# Reading a minibinder's interface with RimM

Target, ribosome maturation factor RimM from a Campylobacterota bacterium: MSSPHTNPSWFLVAQIGRTVGLQGDLKLHLHTDFPEQFKPGMKFETATHGQLAINRYDFAKGLIRFVGFESLESAKSLTNVWLYATPEQTKANCILKEGQYLWSDIIGCIIIENGIILGKVKAIDRLGDTDYLQIETSFKLTSKHKLSSHFLIPYIKRYIVSVDIAQKTITTKDAKDILEAS

Starting minibinder, 91 residues: ERAFSDAELAADEDLFARIERAGEELIERGVPNAERVLGAARRSIRRYRRERDRGDRREREDRRRRYRRIFEHYLDILEDALERARRRARQ

Structure prediction before any mutation:
């Protein structure tokens, strides 16, 4: 068989750990903020085993079982396998808490600080547990004030006042200092 | 005539050196996006060095205060990411 494959658009959500018990239970090591997507019948992608469907997930115990892998012997074949979700699976199945937003909803938002448009979110980078908004600076500021055409805003409470997905705006504080220092 | 004491300049350079060391170790470890964040910090440091002596005393002090908060933020983020990378290596 050829090498296993993944798709660059897939989101990493978990890694399957060791077997537990005789009924196909496996430890699940979460790599997502949205564990609610692990519902019975939901499907996830793997590089090595194609698409897996969830039989059950016990969040409190961190145990998962997959359809067709309901014995110790069959479940062992899944150890160390990475689970991925497609964008469609993520968008349809995730429940967002107040203050949580998908990267796809944040990209394209306009940055406004003290009534001034600073720019637009072009992309998002994660370093450690911190997300950085890559900002394309507004043309008015780059042309009129010779400010940098791009800068990074850390997505933390020090800089982010509010997010309005319906209006595609993010209100910031002190982020203009970052732009002027860039 | 310089705007800041030798002690203040040395403290600033120590902060810059810490940022560089943390960022460089993250890059050596292959931590994603470390190069972009360190690059942003480096650009800010170069800009501060060019501009630190411009304007009157109050302008220079205000500028240093604003930049140092940004540099301290870069250091916090880089060191937090580095601590996480080191923990993963020990596990």

The target site combined a strand surface bearing L127, T130, Y132 and L152 with a helix bearing D177, I178, E180 and A181. The binder met it through helices 2 and 3 and the loop before helix 2. All structures and binding outcomes here were computed, not measured. Each candidate was made from the incumbent, the best design so far.

## 1. I70T

As I read the prediction, I70T was a large loss for binding. In binder helix 3, isoleucine had rested against target D177 and I178, whereas threonine met A181 instead. The smaller, more polar side chain probably covered the target helix less well.

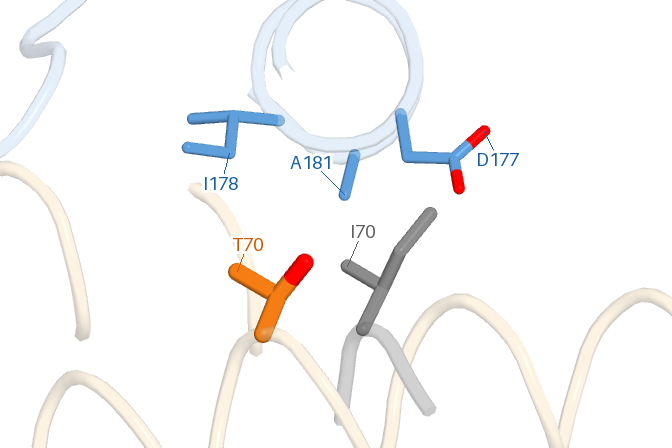
I70T near target D177, I178 and A181, with the old side chain gray, the new one orange and target residues blue. Dashes in these pictures mark polar contacts in a single prediction; the description keeps to bonds found in a majority of the models.

## 2. A40K, S44D, R66H, R69K

Compared with the incumbent, the candidate carrying A40K, S44D, R66H and R69K showed a large loss of predicted affinity. Binder A40 had touched target L152, S44 had hydrogen-bonded to the target A181 backbone, and R66 and R69 had faced target D177 and R158. No reliable pose emerged, so the new contacts were unknown and no single mutation could be blamed.

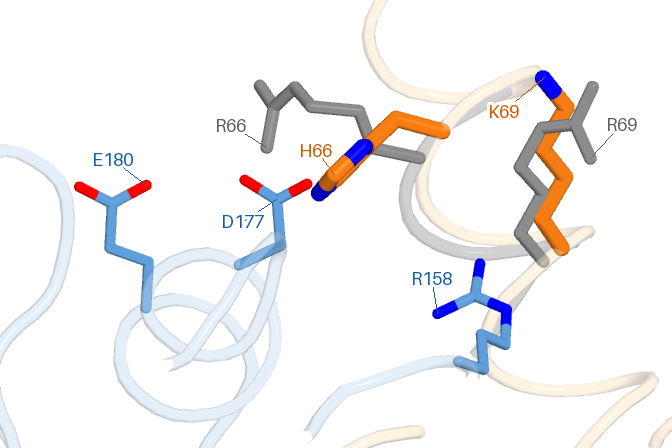
R66H and R69K laid onto the earlier pose, beside target R158, D177 and E180.

## 3. I77M

Set against the incumbent, I77M was predicted to bind better. This helix 3 position kept its contacts with target T130 and Y132 and added P154. Methionine's longer, flexible side chain plausibly reached nonpolar surface that isoleucine could not. The mutation was carried forward.

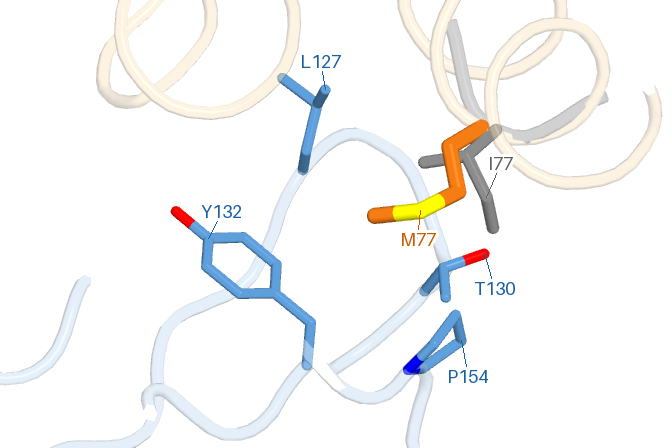
I77M beside target L127, T130, Y132 and P154, with the old binder laid onto the new pose.

## 4. R66Y, L78I, R84V, R88Q

This candidate carried R66Y, L78I, R84V and R88Q, and fell far short of the incumbent in modelled binding. Along binder helix 3, R66 had contacted target D177, L78 had grazed L127, R84 had formed a salt bridge with D129, and R88 had hydrogen-bonded to target H31. Removing arginines near acidic residues may have hurt, but the pose was too uncertain to tell.

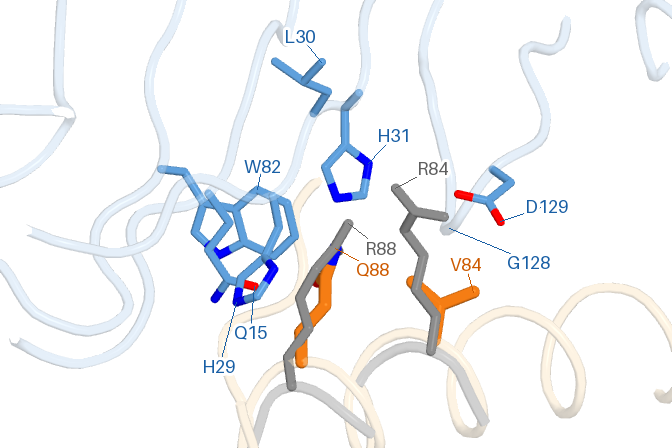
R84V and R88Q with target Q15, H29, L30, H31, W82, G128 and D129.

## 5. E20D, P32V, R47K, F71L

The entry for E20D, P32V, R47K and F71L was a predicted improvement on the incumbent. In binder helix 2, K47 retained arginine's contact with target A181 and added a hydrogen bond to the E180 backbone. Binder loop position 32 left target W82 to brush R126 and L127, while positions 20 and 71 had no persistent target contact before or after. The hydrogen bond may have helped, but it was not tested alone. All four mutations were kept.

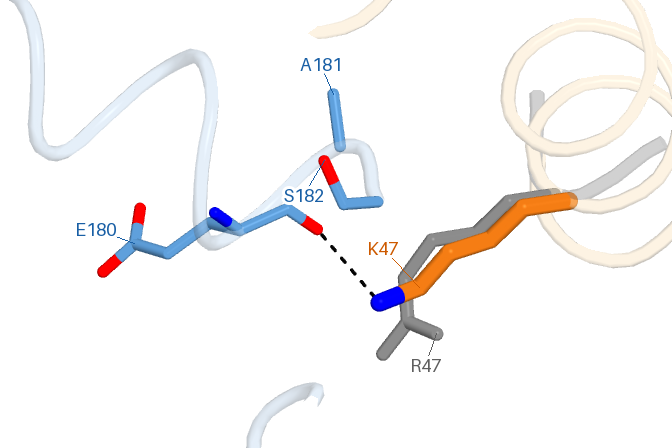
R47K beside target E180, A181 and S182.

## 6. V31W, A40K, S44D, M77L

I'd call V31W, A40K, S44D and M77L together a heavy loser in predicted binding. Binder V31 had skimmed target L127, and M77 had covered the patch around target Y132. As in candidate 2, which shared A40K and S44D, the binder could not be placed reliably. Larger, charged residues may fit poorly against target L152 and the A181 backbone, though neither mutation was isolated.

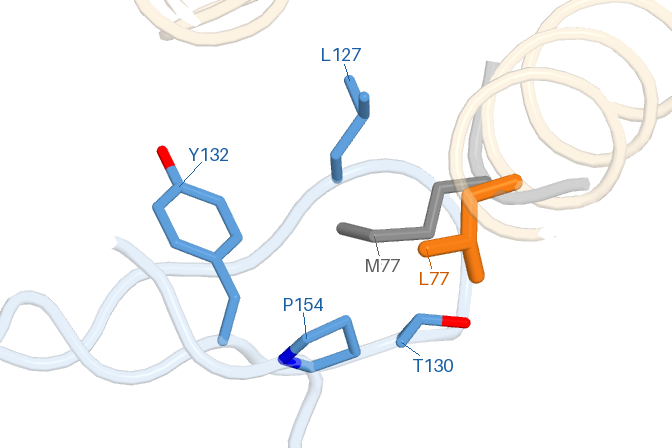
M77L laid onto the earlier pose, beside target L127, T130, Y132 and P154.

## 7. V32I, N33D, A34Q, V37L

To my eye, V32I, N33D, A34Q and V37L amounted to a large computed loss for binding. Near the start of helix 2, binder N33 had touched target D125 and Y132 and hydrogen-bonded to the R126 backbone, while V37 had lain against target L127 and Y132. An aspartate beside target D125 could be repelled, but without a trustworthy pose that remained a guess.

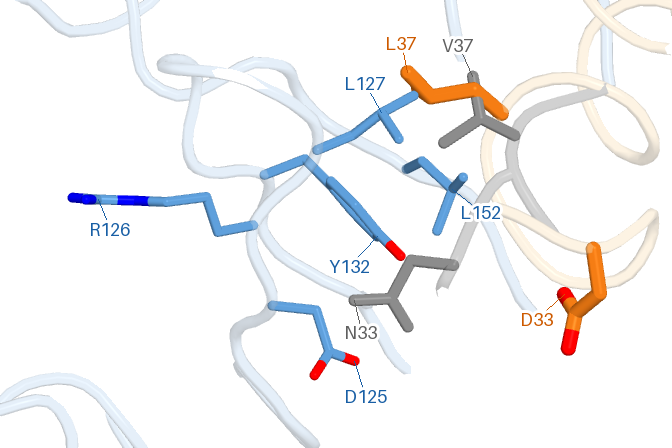
N33D and V37L laid onto the earlier pose, beside target D125, R126, L127, Y132 and L152.

## 8. Y67A

Relative to the incumbent, the binder carrying Y67A lost predicted affinity. The helix 3 tyrosine had leaned on target A181, and alanine made no lasting contact. A methyl group was presumably too short to span the gap.

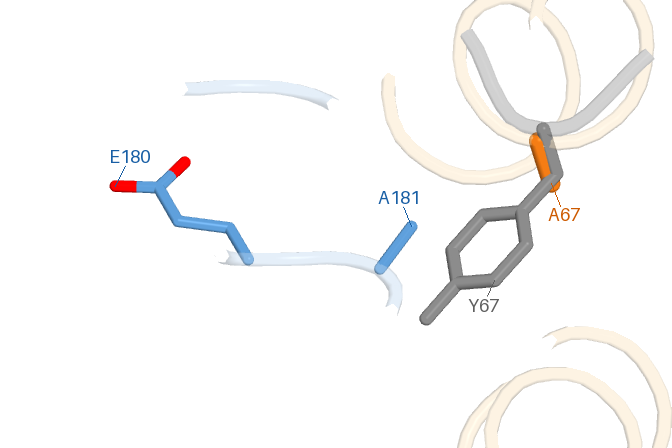
Y67A beside target E180 and A181.

## 9. H73A

With the incumbent as reference, H73A came out better in computed binding. The helix 3 histidine had contacted target R158 and Y159 and hydrogen-bonded to the latter; alanine only grazed these and I156. Meanwhile, binder R66 gained a salt bridge with target D177, and binder R69 a backbone hydrogen bond with target R158. Removing bulk may have let the helix settle more favorably. H73A joined the incumbent.

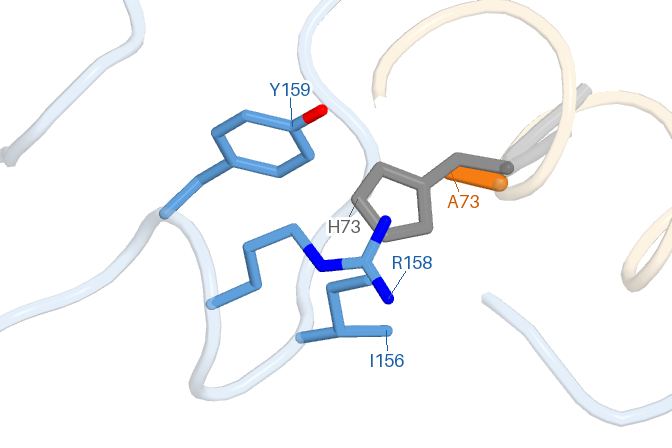
H73A beside target I156, R158 and Y159.

## 10. N33R, I70L, Y74E, M77V

Here the binder carried N33R, I70L, Y74E and M77V, and was predicted to underperform the incumbent by a wide margin. Binder R33 formed a salt bridge with target D125 but lost Y132, and L70 moved from target D177 and I178 to A181 and S182. Binder E74 found no stable partner, and V77 gave up target T130. The whole pose shifted, obscuring individual effects.

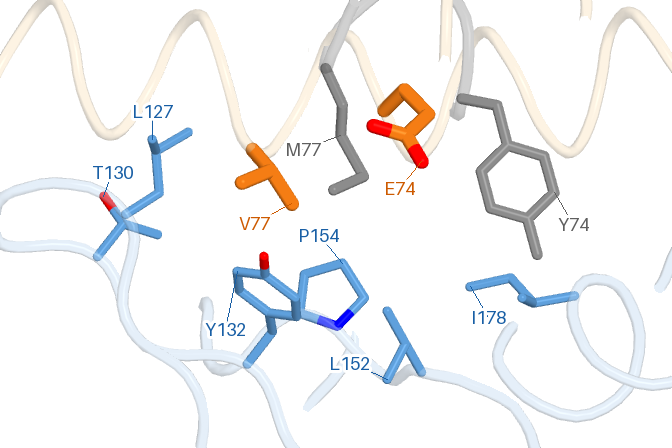
M77V and Y74E beside target L127, T130, Y132, L152, P154 and I178.

## 11. V32S, N33R, Y74E, M77V

The entry for V32S, N33R, Y74E and M77V was a regression from the incumbent in predicted binding. Binder R33 paired with target D125 but lost asparagine's hydrogen bonds to R126 and Y132. Binder E74 hydrogen-bonded to target Y132, V77 no longer reached target P154, and S32 made no regular contact. The new polar interactions apparently did not repay what was lost.

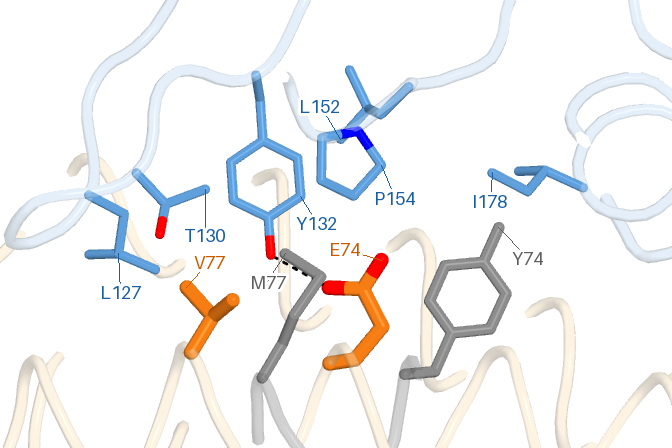
M77V and Y74E with target L127, T130, Y132, L152, P154 and I178.

## 12. V32P, I70T, M77L, R84L

I'd call V32P, I70T, M77L and R84L roughly neutral for predicted binding. Binder L77 lost target L127 and Y132, and L84 lost the salt bridge to target D129. However, binder P32 reached target L12 and W82, T70 touched target I178 and A181, and R66 gained a salt bridge with target E180. Such compensation might explain why I70T, costly alone earlier, was tolerated here. The incumbent stayed.

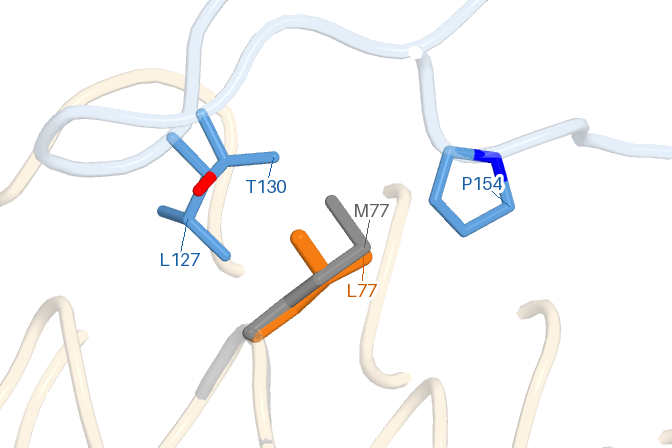
M77L beside target L127, T130 and P154, with the old binder laid onto the new pose.

## 13. V32P

As I saw it, V32P was a non-event for modelled binding. Restoring the binder's loop proline exchanged glancing contacts with target R126 and L127 for packing against target L12 and W82. This suggested that P32V had contributed little to candidate 5's gain. Valine remained in the incumbent.

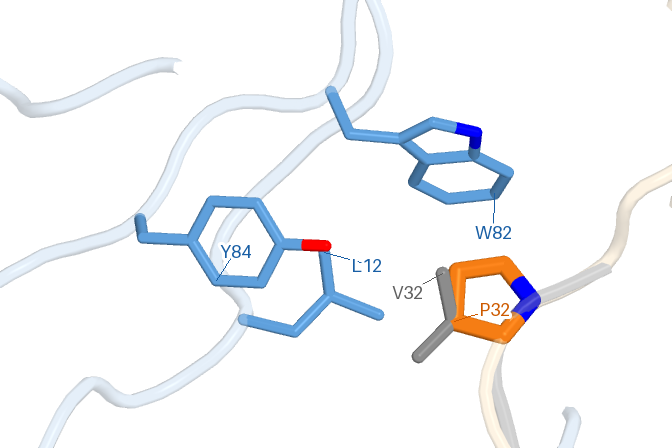
V32P beside target L12, W82 and Y84, with the old binder laid onto the new pose.

## 14. Y67F

In comparison with the incumbent, the binder carrying Y67F showed lower expected affinity. Phenylalanine still met target A181 as tyrosine had, so the contacts did not explain the loss. Taken with Y67A, the result suggested that tyrosine's hydroxyl mattered, although no partner for it was identified.

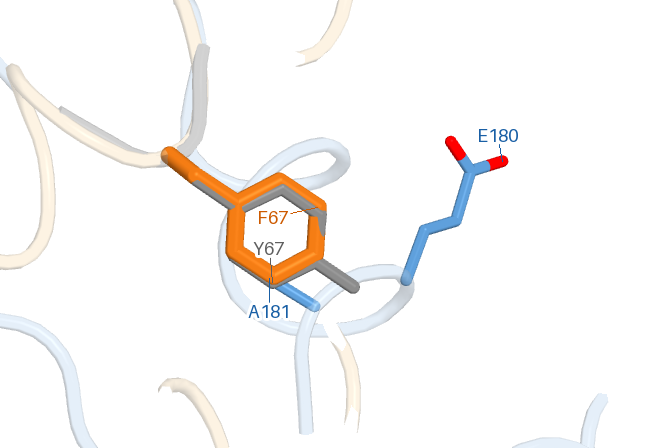
Y67F beside target E180 and A181.

## 15. V31A, Y67H, M77I, A81G

Against the incumbent, V31A, Y67H, M77I and A81G came out far worse in predicted binding. Binder H67 kept target A181, but I77 lost target Y132, while A31 and G81 drew back from target L127. Thinner packing and glycine's tendency to destabilize helices were plausible causes, though inseparable from the loss of binder Y67.

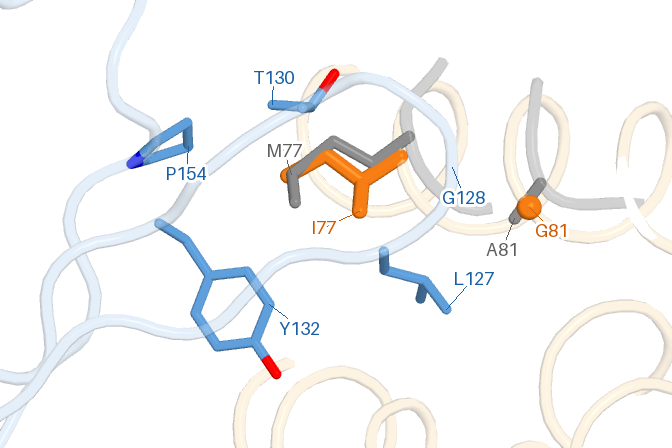
M77I and A81G beside target L127, G128, T130, Y132 and P154.

## The resulting design

The best design was candidate 9, carrying E20D, P32V, R47K, F71L, H73A and I77M. It was predicted to bind far better than the start, with a confidently modelled interface.

Final sequence: ERAFSDAELAADEDLFARIDRAGEELIERGVVNAERVLGAARRSIRKYRRERDRGDRREREDRRRRYRRILEAYLDMLEDALERARRRARQ

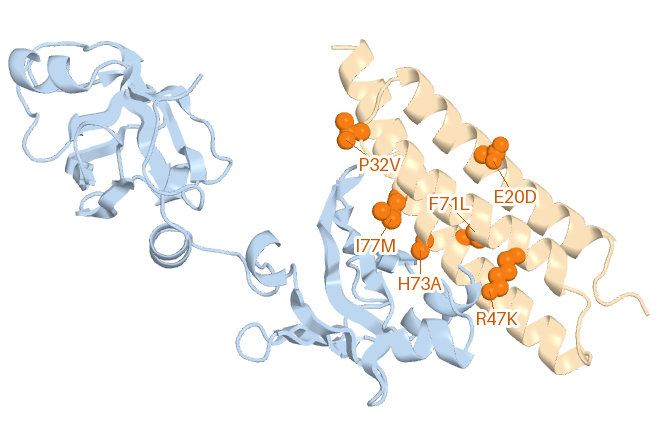
The whole final complex, with the target pale blue, the binder pale orange and side chains that differ from the start as orange spheres.

## What this target wanted from a binder

On the target's strands, the predictions favored nonpolar coverage: a flexible methionine at binder position 77 across target L127, T130, Y132 and P154, accompanied by compact binder V37, A40 and A81. At the edge, neutral binder N33 supplied hydrogen bonds to target R126 and Y132.

Along the target helix, they favored tyrosine at binder position 67 and, depending on context, isoleucine at 70, with binder S44 and K47 bonding to the target backbone. Small alanine was preferred to histidine at binder position 73. Binder R66, R69 and R84 paired with target D177, D174 and D129, although the last bridge was dispensable in one combination. Binder position 32 accepted valine or proline.

The predictions argued against replacing binder Y67 or introducing I70T alone. More tentatively, because these mutations came only in groups, they disfavored charges at binder positions 33, 40, 44 and 74, valine at 77 and glycine at 81.